Scientist: The target is methyltransferase tdiE from leotiomyceta: MANCPLYRHLKPGGYIEQVEQGVVPKSDDGSTDGTIFEKWGQISVEAGEAFGKTLLIGDLARTKMIEAGFVDVVEERFKCPIGAWPKDPHLKELGRYNYLQWEEGIEGWTMMLLTKILGWQRIEVEVYLAQMRQGLRNRNIHAYQEITIVYGRKPLPGEP

The starting antibody Fv, numbered sequentially along each chain, is: VH: QVQLQESGPGLVKPSETLSLTCAVSGYSISSIYLWGWIRQPPGKGLEWIGSINSSGRTYYNPSLKSRVTISVDTSKNQFSLKLSSVTAADTAVYYCAGLSRIDFDSGNWGQGTLVTVSS VL: QSVLTQPPSVSAAPGQKVTISCSGSSSNIGYRFISWYQQLPGTAPKRLIYDNSKRPSGIPDRFSGSKSGTSATLGITGLQTGDEADYYCGTDSYTKISVFGGGTKLEIK

This is the structural model for those sequences.
Amino acid sequence: MANCPLYRHLKPGGYIEQVEQGVVPKSDDGSTDGTIFEKWGQISVEAGEAFGKTLLIGDLARTKMIEAGFVDVVEERFKCPIGAWPKDPHLKELGRYNYLQWEEGIEGWTMMLLTKILGWQRIEVEVYLAQMRQGLRNRNIHAYQEITIVYGRKPLPGEP
Amino acid sequence: QVQLQESGPGLVKPSETLSLTCAVSGYSISSIYLWGWIRQPPGKGLEWIGSINSSGRTYYNPSLKSRVTISVDTSKNQFSLKLSSVTAADTAVYYCAGLSRIDFDSGNWGQGTLVTVSS
Amino acid sequence: QSVLTQPPSVSAAPGQKVTISCSGSSSNIGYRFISWYQQLPGTAPKRLIYDNSKRPSGIPDRFSGSKSGTSATLGITGLQTGDEADYYCGTDSYTKISVFGGGTKLEIK
């Protein structure tokens, strides 16, 4: 359904790419368990569902692309650290930039959604954001954002 | 101590409206994020009826939504349930409950009040 | 609404341990907070666990909760005859008090 209009406008043999940023922070060592990162994930999913949109689109993107008629569909996933906790220098630098994105962005991402959709008062959002910023500064939480990249090709004429 | 107490008629005739009030004592009704009504038919499990949040937005169980109204009166520190067009299937113990803000810590439940729907 | 599945009953001897499962989907358990309630005969439900694994004040640590994927588990150790009750899981959210499982009767033999 979601890809039907794009399929009609794409030339045969053309490619489409869909990049989805995961809204649920994850960790490989469980260091997000019981922290504000876990609550952030759960609140974000609930807010999206209350808005009428699933924010778990990354889990569905491959299937929806195949259902729309695309072929040679590939799904790739990447771990984008939140914070400079990785030892690898490239991941550490990526994590530092992603930390800044989160620190600067979380108020704008959440204020209207939580107040208008979930019915939170502004002060409730401010307390929540303060808790999240405290979590973002905690280097013992090895959180990452999962980035899903899905791409596929429109079949050539005569292809099955 | 924080306490919730249900009140209302224990007997309601079929096709009429069930009306209950939950009185909250020990804290302000505005200090709790979410207020709700739950029922339990005799010998059966728990069923969530609906909720109202601190900003007045209501959420209802889809199976009951057409018949349910929940409201809050902050000046009386109370919230209420109306369930219209009742039948014998609506006979149950009715509980009110509240959840603390973001952490869902221990909310209190009322003692429950039996409402029988009978001619 | 979503269906939460619990076994209808479990039994164990005093002093032993038991687990009670609660199974659902990603949309109800996977991305929701889980609570567990104890209902002793003739009483209102009492919350044992909130936020998946936390205990309210006054609940002893022999009650524990966990969640993995689309399943949640209540653990009870050092079983006492007073633990004989009905136990409900529920998915708490920012729009509902809980959506409940069917309940599990714990029998102490």

Colleague: All structures and binding effects here are computed, and only experiments could confirm them.

Scientist: What happens with heavy-chain Y33N and light-chain F33S?

Colleague: The variant is predicted to bind worse than the start. Light-chain Phe33 rests against target Lys39 and Gln42, while heavy-chain Tyr33 only grazes target Glu124. Small polar replacements may leave that surface uncovered, but the variant cannot be placed reliably, so its contacts are unknown.

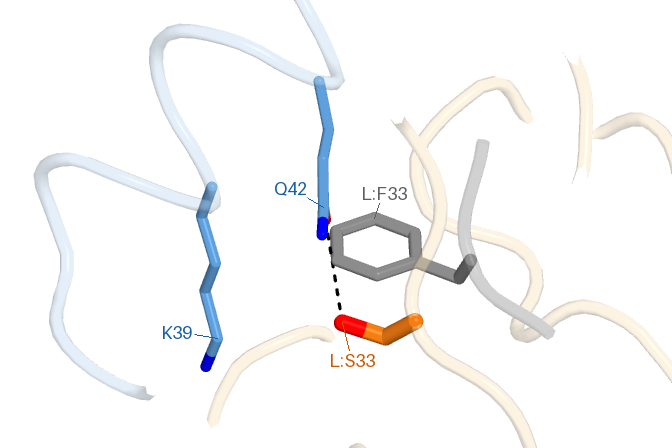
Light-chain F33S, with the old side chain in gray, the new one in orange, and target Lys39 and Gln42 in blue. Here and below, any dashes link polar atoms that lie close in one sampled model; only those that persist from model to model count as bonds in the text.

Scientist: And heavy-chain Y33A with R101I?

Colleague: That pair is expected to hurt. Both original residues merely brush target Glu124, and no dependable bound structure emerges, so the contacts don't explain the decline.

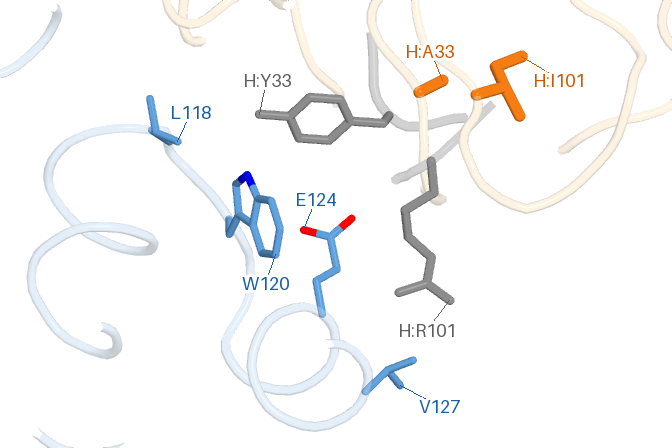
Heavy-chain Y33A and R101I, overlaid on the earlier pose, near target Trp120, Glu124 and Val127.

Scientist: What about light-chain Y31Q and S93H?

Colleague: The calculation disfavors them. Tyr31 lies against target Val24, Val45 and Leu56, a hydrophobic patch that probably suits a ring better than glutamine's amide. Ser93 hardly reaches target Glu46. Where the replacements sit is uncertain.

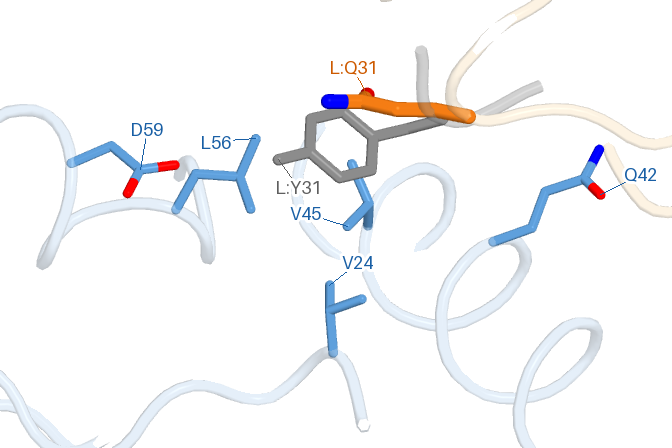
Light-chain Y31Q beside target Val24, Val45 and Leu56.

Scientist: How do heavy-chain Y59Q and light-chain Y94K fare?

Colleague: The modelled interaction gets weaker, with no trustworthy placement. Tyr59 only skims target Ile117 and Leu118, but Tyr94 nestles against target Ile43 and Glu46, and its backbone hydrogen-bonds to that glutamate. Lysine offers a complementary charge, yet may be a poor substitute for the broad ring.

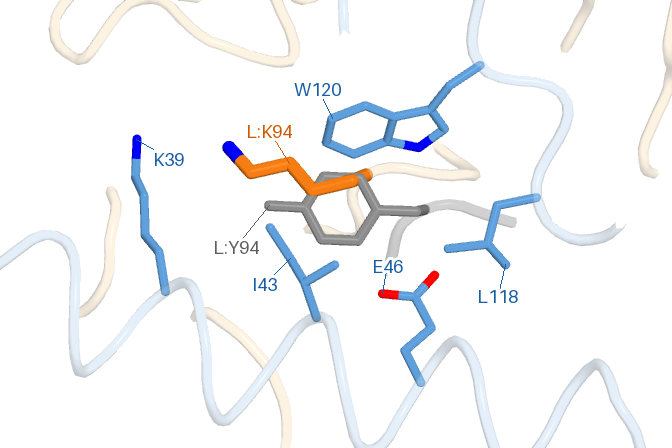
Light-chain Y94K with target Ile43 and Glu46.

Scientist: Heavy-chain R101S with light-chain T95N?

Colleague: These are predicted to impair binding. Arg101 has only marginal contact with target Glu124, as does Thr95 with target Glu46 and Leu118. The new arrangement is unresolved, leaving the cause unclear.

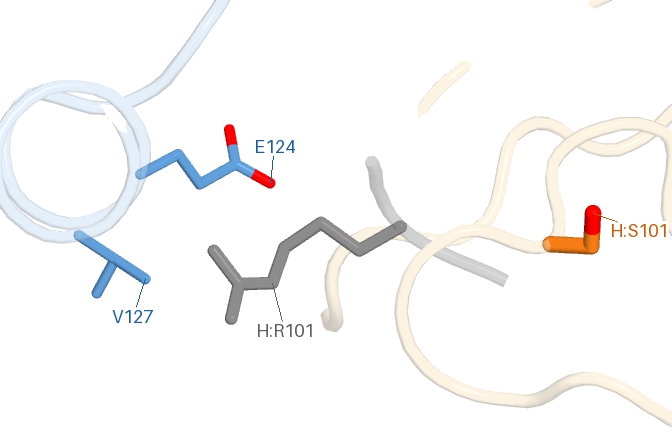
Heavy-chain R101S, superimposed on the earlier pose, near target Glu124 and Val127.

Scientist: What do heavy-chain D103Q and light-chain R32S do?

Colleague: They are expected to hurt, so the start remains the best design so far. Asp103 forms a salt bridge with target Lys39, and Arg32 with target Glu49. The variant's geometry is uncertain, but neutral side chains cannot keep those bridges. Either loss could matter.

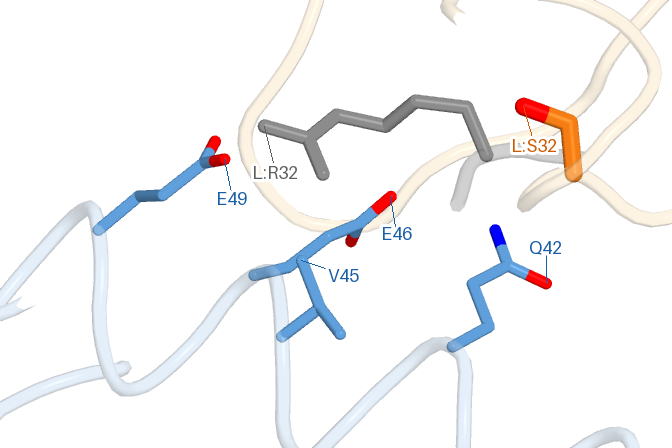
Light-chain R32S near target Gln42, Glu46 and Glu49.

Scientist: How about heavy-chain Y33L and S100N?

Colleague: This variant is predicted to bind far better and becomes the best design so far. Where tyrosine scarcely met target Glu124, Leu33 in CDR-H1 fits against both it and Trp120. Position 100 has no lasting target contact before or after. Hydrogen bonds also appear from the backbone of light-chain Asp92 to target Gln42, and from light-chain Thr95 to target Glu46. Leucine's branched hydrocarbon plausibly suits the tryptophan, though Asn100 could contribute by shaping CDR-H3.

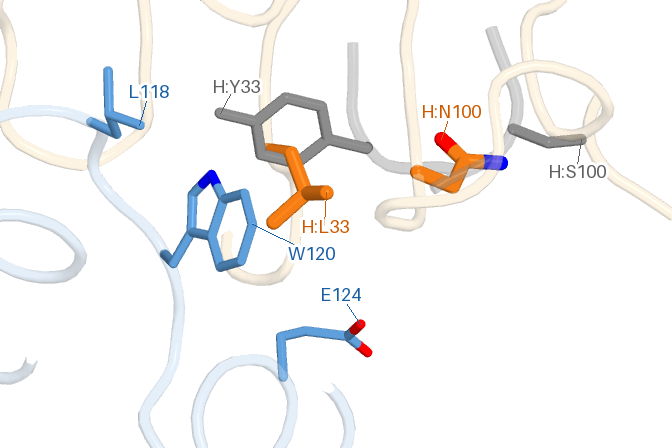
Heavy-chain Y33L and S100N with target Leu118, Trp120 and Glu124.

Scientist: From there, what about heavy-chain S54R and R57I?

Colleague: The modelled interaction gets stronger, and both CDR-H2 changes carry forward. Ser54 only grazed the target's Gly119 loop. Arg54 lies along Gly119, hydrogen-bonds to its backbone and forms a salt bridge with target Glu124. Ile57 keeps the old arginine's contact with target Ile117, now pairing hydrophobic side chains. These gains apparently outweigh heavy-chain Leu33 losing target Glu124 and heavy-chain Asn53 losing its hydrogen bond to the backbone of target Leu118.

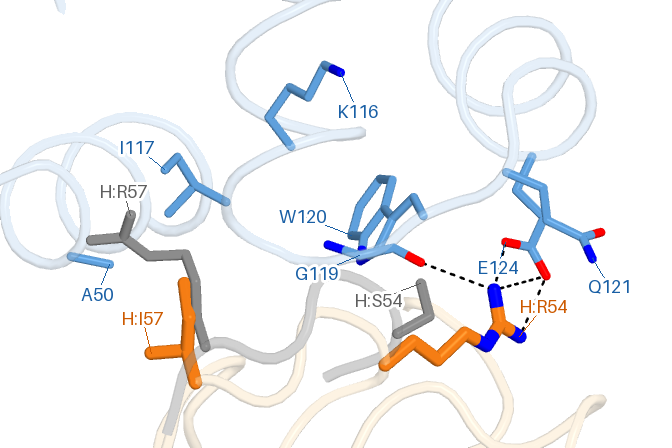
Heavy-chain S54R and R57I with target Ile117, Gly119 and Glu124.

Scientist: And heavy-chain L33R with light-chain S93K?

Colleague: They are disfavored against the best design so far. Arg33 keeps contact with target Trp120 and adds a salt bridge to Glu124, but Lys93 merely leans on target Glu46, where serine had come to make a hydrogen bond. Hydrogen bonds from heavy-chain Ser55 to target Gly119 and light-chain Asn52 to target Glu38 also disappear. An added charge pair seemingly cannot repay those losses.

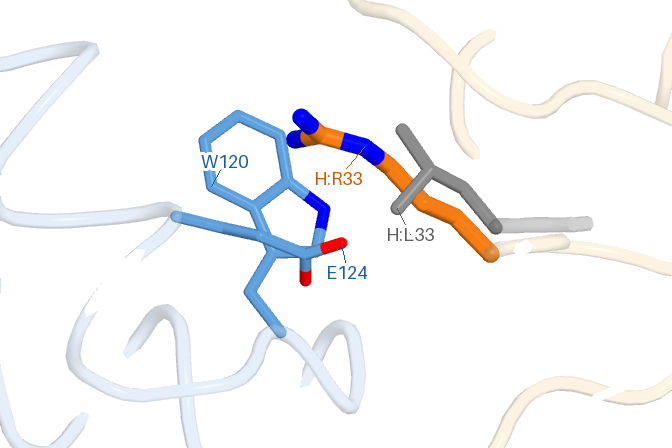
Heavy-chain L33R beside target Trp120 and Glu124.

Scientist: What comes of light-chain N52A and S93Y?

Colleague: Binding is predicted to be much worse. Ala52 cannot hydrogen-bond to target Glu38 as asparagine did, and Tyr93 trades serine's hydrogen bond to target Glu46 for simple packing. Other contacts shift too, with heavy-chain Ile102 leaving target Lys39. Extra bulk seems a poor exchange for well-placed polar groups.

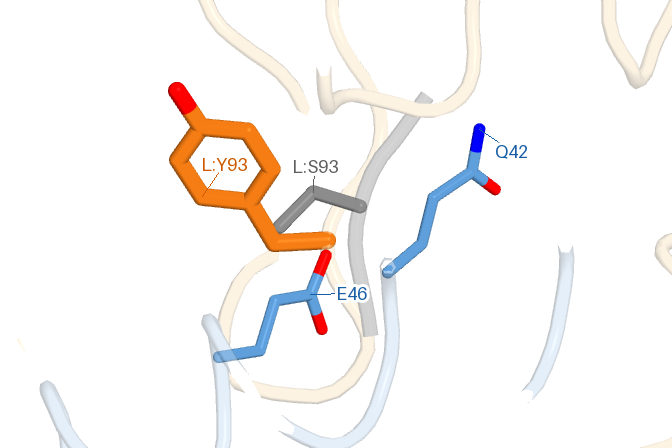
Light-chain S93Y near target Gln42 and Glu46.

Scientist: Heavy-chain N53S with light-chain Y31D?

Colleague: The calculation strongly disfavors this variant and cannot settle its position. Asn53 hydrogen-bonds to the backbone of target Ile117 and touches Leu118, which the shorter serine might not reach. Tyr31 meets target Leu56, probably an unwelcoming neighbor for a charged aspartate.

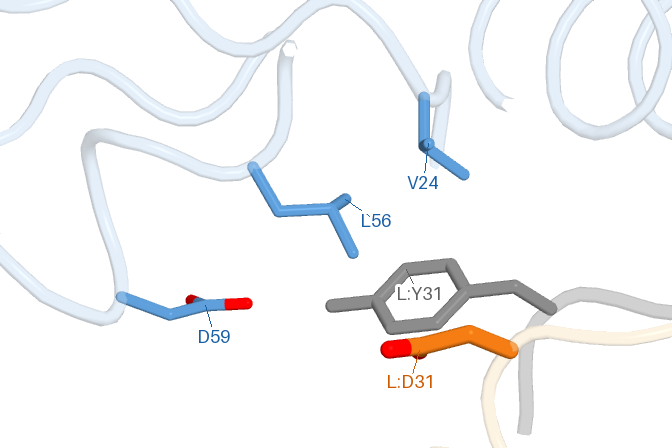
Light-chain Y31D, overlaid on the earlier pose, with target Val24, Leu56 and Asp59.

Scientist: What about light-chain R32T and F33L?

Colleague: They are predicted to improve binding, making this the best design so far. In CDR-L1, Thr32 stays against target Gln42 but gives up the salt bridge to Glu49. Leu33 retains contact with target Glu38 and its own backbone's hydrogen bond to Gln42, while losing Lys39. Light-chain Tyr31 also leaves target Leu56, and light-chain Thr95 loses a hydrogen bond to target Glu46. These losses don't explain the gain, but the Glu49 bridge appears dispensable.

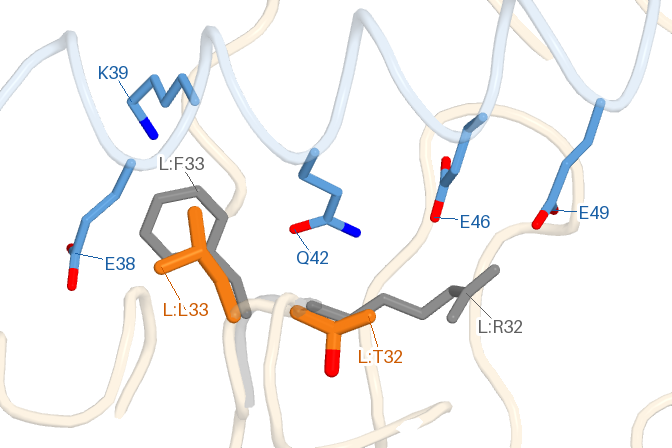
Light-chain R32T and F33L with target Glu38, Lys39, Gln42 and Glu49.

Scientist: On that design, how do heavy-chain R54N and light-chain Y31H do?

Colleague: The modelled interaction gets much weaker, despite some new contacts elsewhere. Asn54 preserves the packing and hydrogen bond at target Gly119 but lacks the salt bridge to Glu124. Tyr31 sat against target Gln42 and Val45, whereas the smaller, more polar histidine only brushes Gln42 and Leu56. Either change could be responsible.

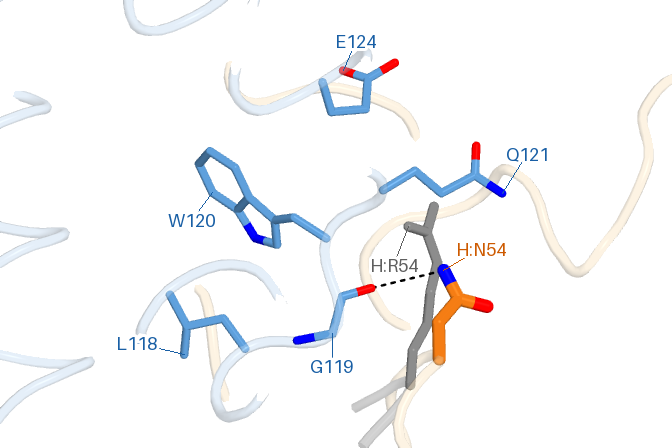
Heavy-chain R54N near target Gly119 and Glu124.

Scientist: And heavy-chain R54S with D103A?

Colleague: Together they are expected to hurt greatly. Ser54 still hydrogen-bonds to the backbone of target Gly119, but loses the packing there and the Glu124 salt bridge. Ala103 loses the bridge to target Lys39 and holds no stable contact. Nearby hydrogen bonds rearrange, apparently without making up for the missing charge pairs.

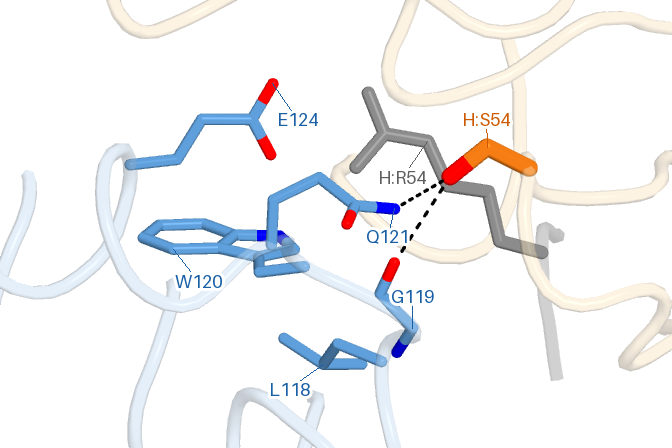
Heavy-chain R54S with target Gly119, Trp120 and Glu124.

Scientist: What about heavy-chain I57Y and light-chain D92Y?

Colleague: That variant is predicted to bind far worse. Tyr57 still contacts target Ile117, and the backbone of Tyr92 still hydrogen-bonds to target Gln42, so the contacts offer no explanation.

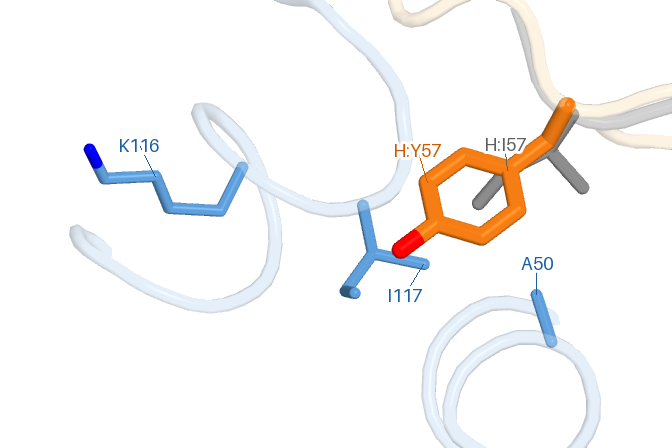
Heavy-chain I57Y beside target Ala50, Lys116 and Ile117.

Scientist: Which design comes out best overall?

Colleague: The one carrying heavy-chain Y33L, S54R, R57I and S100N with light-chain R32T and F33L, which is predicted to bind far better than the start: VH: QVQLQESGPGLVKPSETLSLTCAVSGYSISSILLWGWIRQPPGKGLEWIGSINRSGITYYNPSLKSRVTISVDTSKNQFSLKLSSVTAADTAVYYCAGLNRIDFDSGNWGQGTLVTVSS VL: QSVLTQPPSVSAAPGQKVTISCSGSSSNIGYTLISWYQQLPGTAPKRLIYDNSKRPSGIPDRFSGSKSGTSATLGITGLQTGDEADYYCGTDSYTKISVFGGGTKLEIK

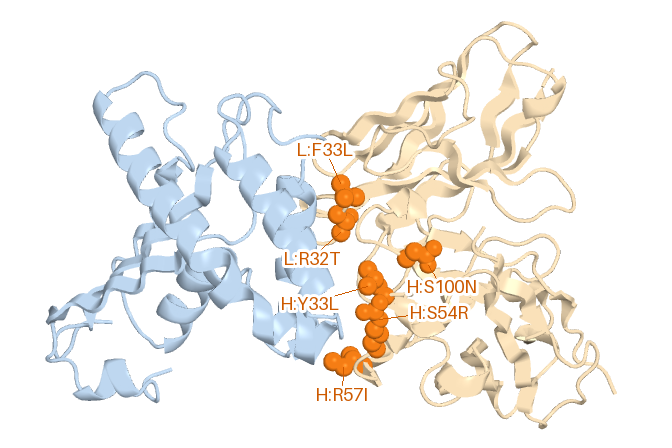
The final complex, with the target in pale blue, the binder in pale orange, and side chains that differ from the start as orange spheres.

Scientist: So what does this target want from a binder?

Colleague: The predictions favor complementary charges at two places: heavy-chain Arg54 facing target Glu124, and heavy-chain Asp103 with light-chain Asp51 facing target Lys39. They also favor branched hydrophobic side chains, with heavy-chain Leu33 and Ile102 on target Trp120 and heavy-chain Ile57 on target Ile117. Alongside these, the compact, polar heavy-chain Asn53 and Ser55 hydrogen-bond to the target's backbone.

Along the target helix from Glu38 to Glu46, the preferred light chain has tyrosines at 31 and 94, threonine at 32, leucine at 33 and a small hydrogen-bonding serine at 93.

The calculations discourage neutralizing heavy-chain 54 or 103, putting alanine or strongly polar residues at heavy-chain 33, replacing those light-chain tyrosines, or enlarging light-chain 93. Because every change comes paired with another, each single-position preference remains an inference.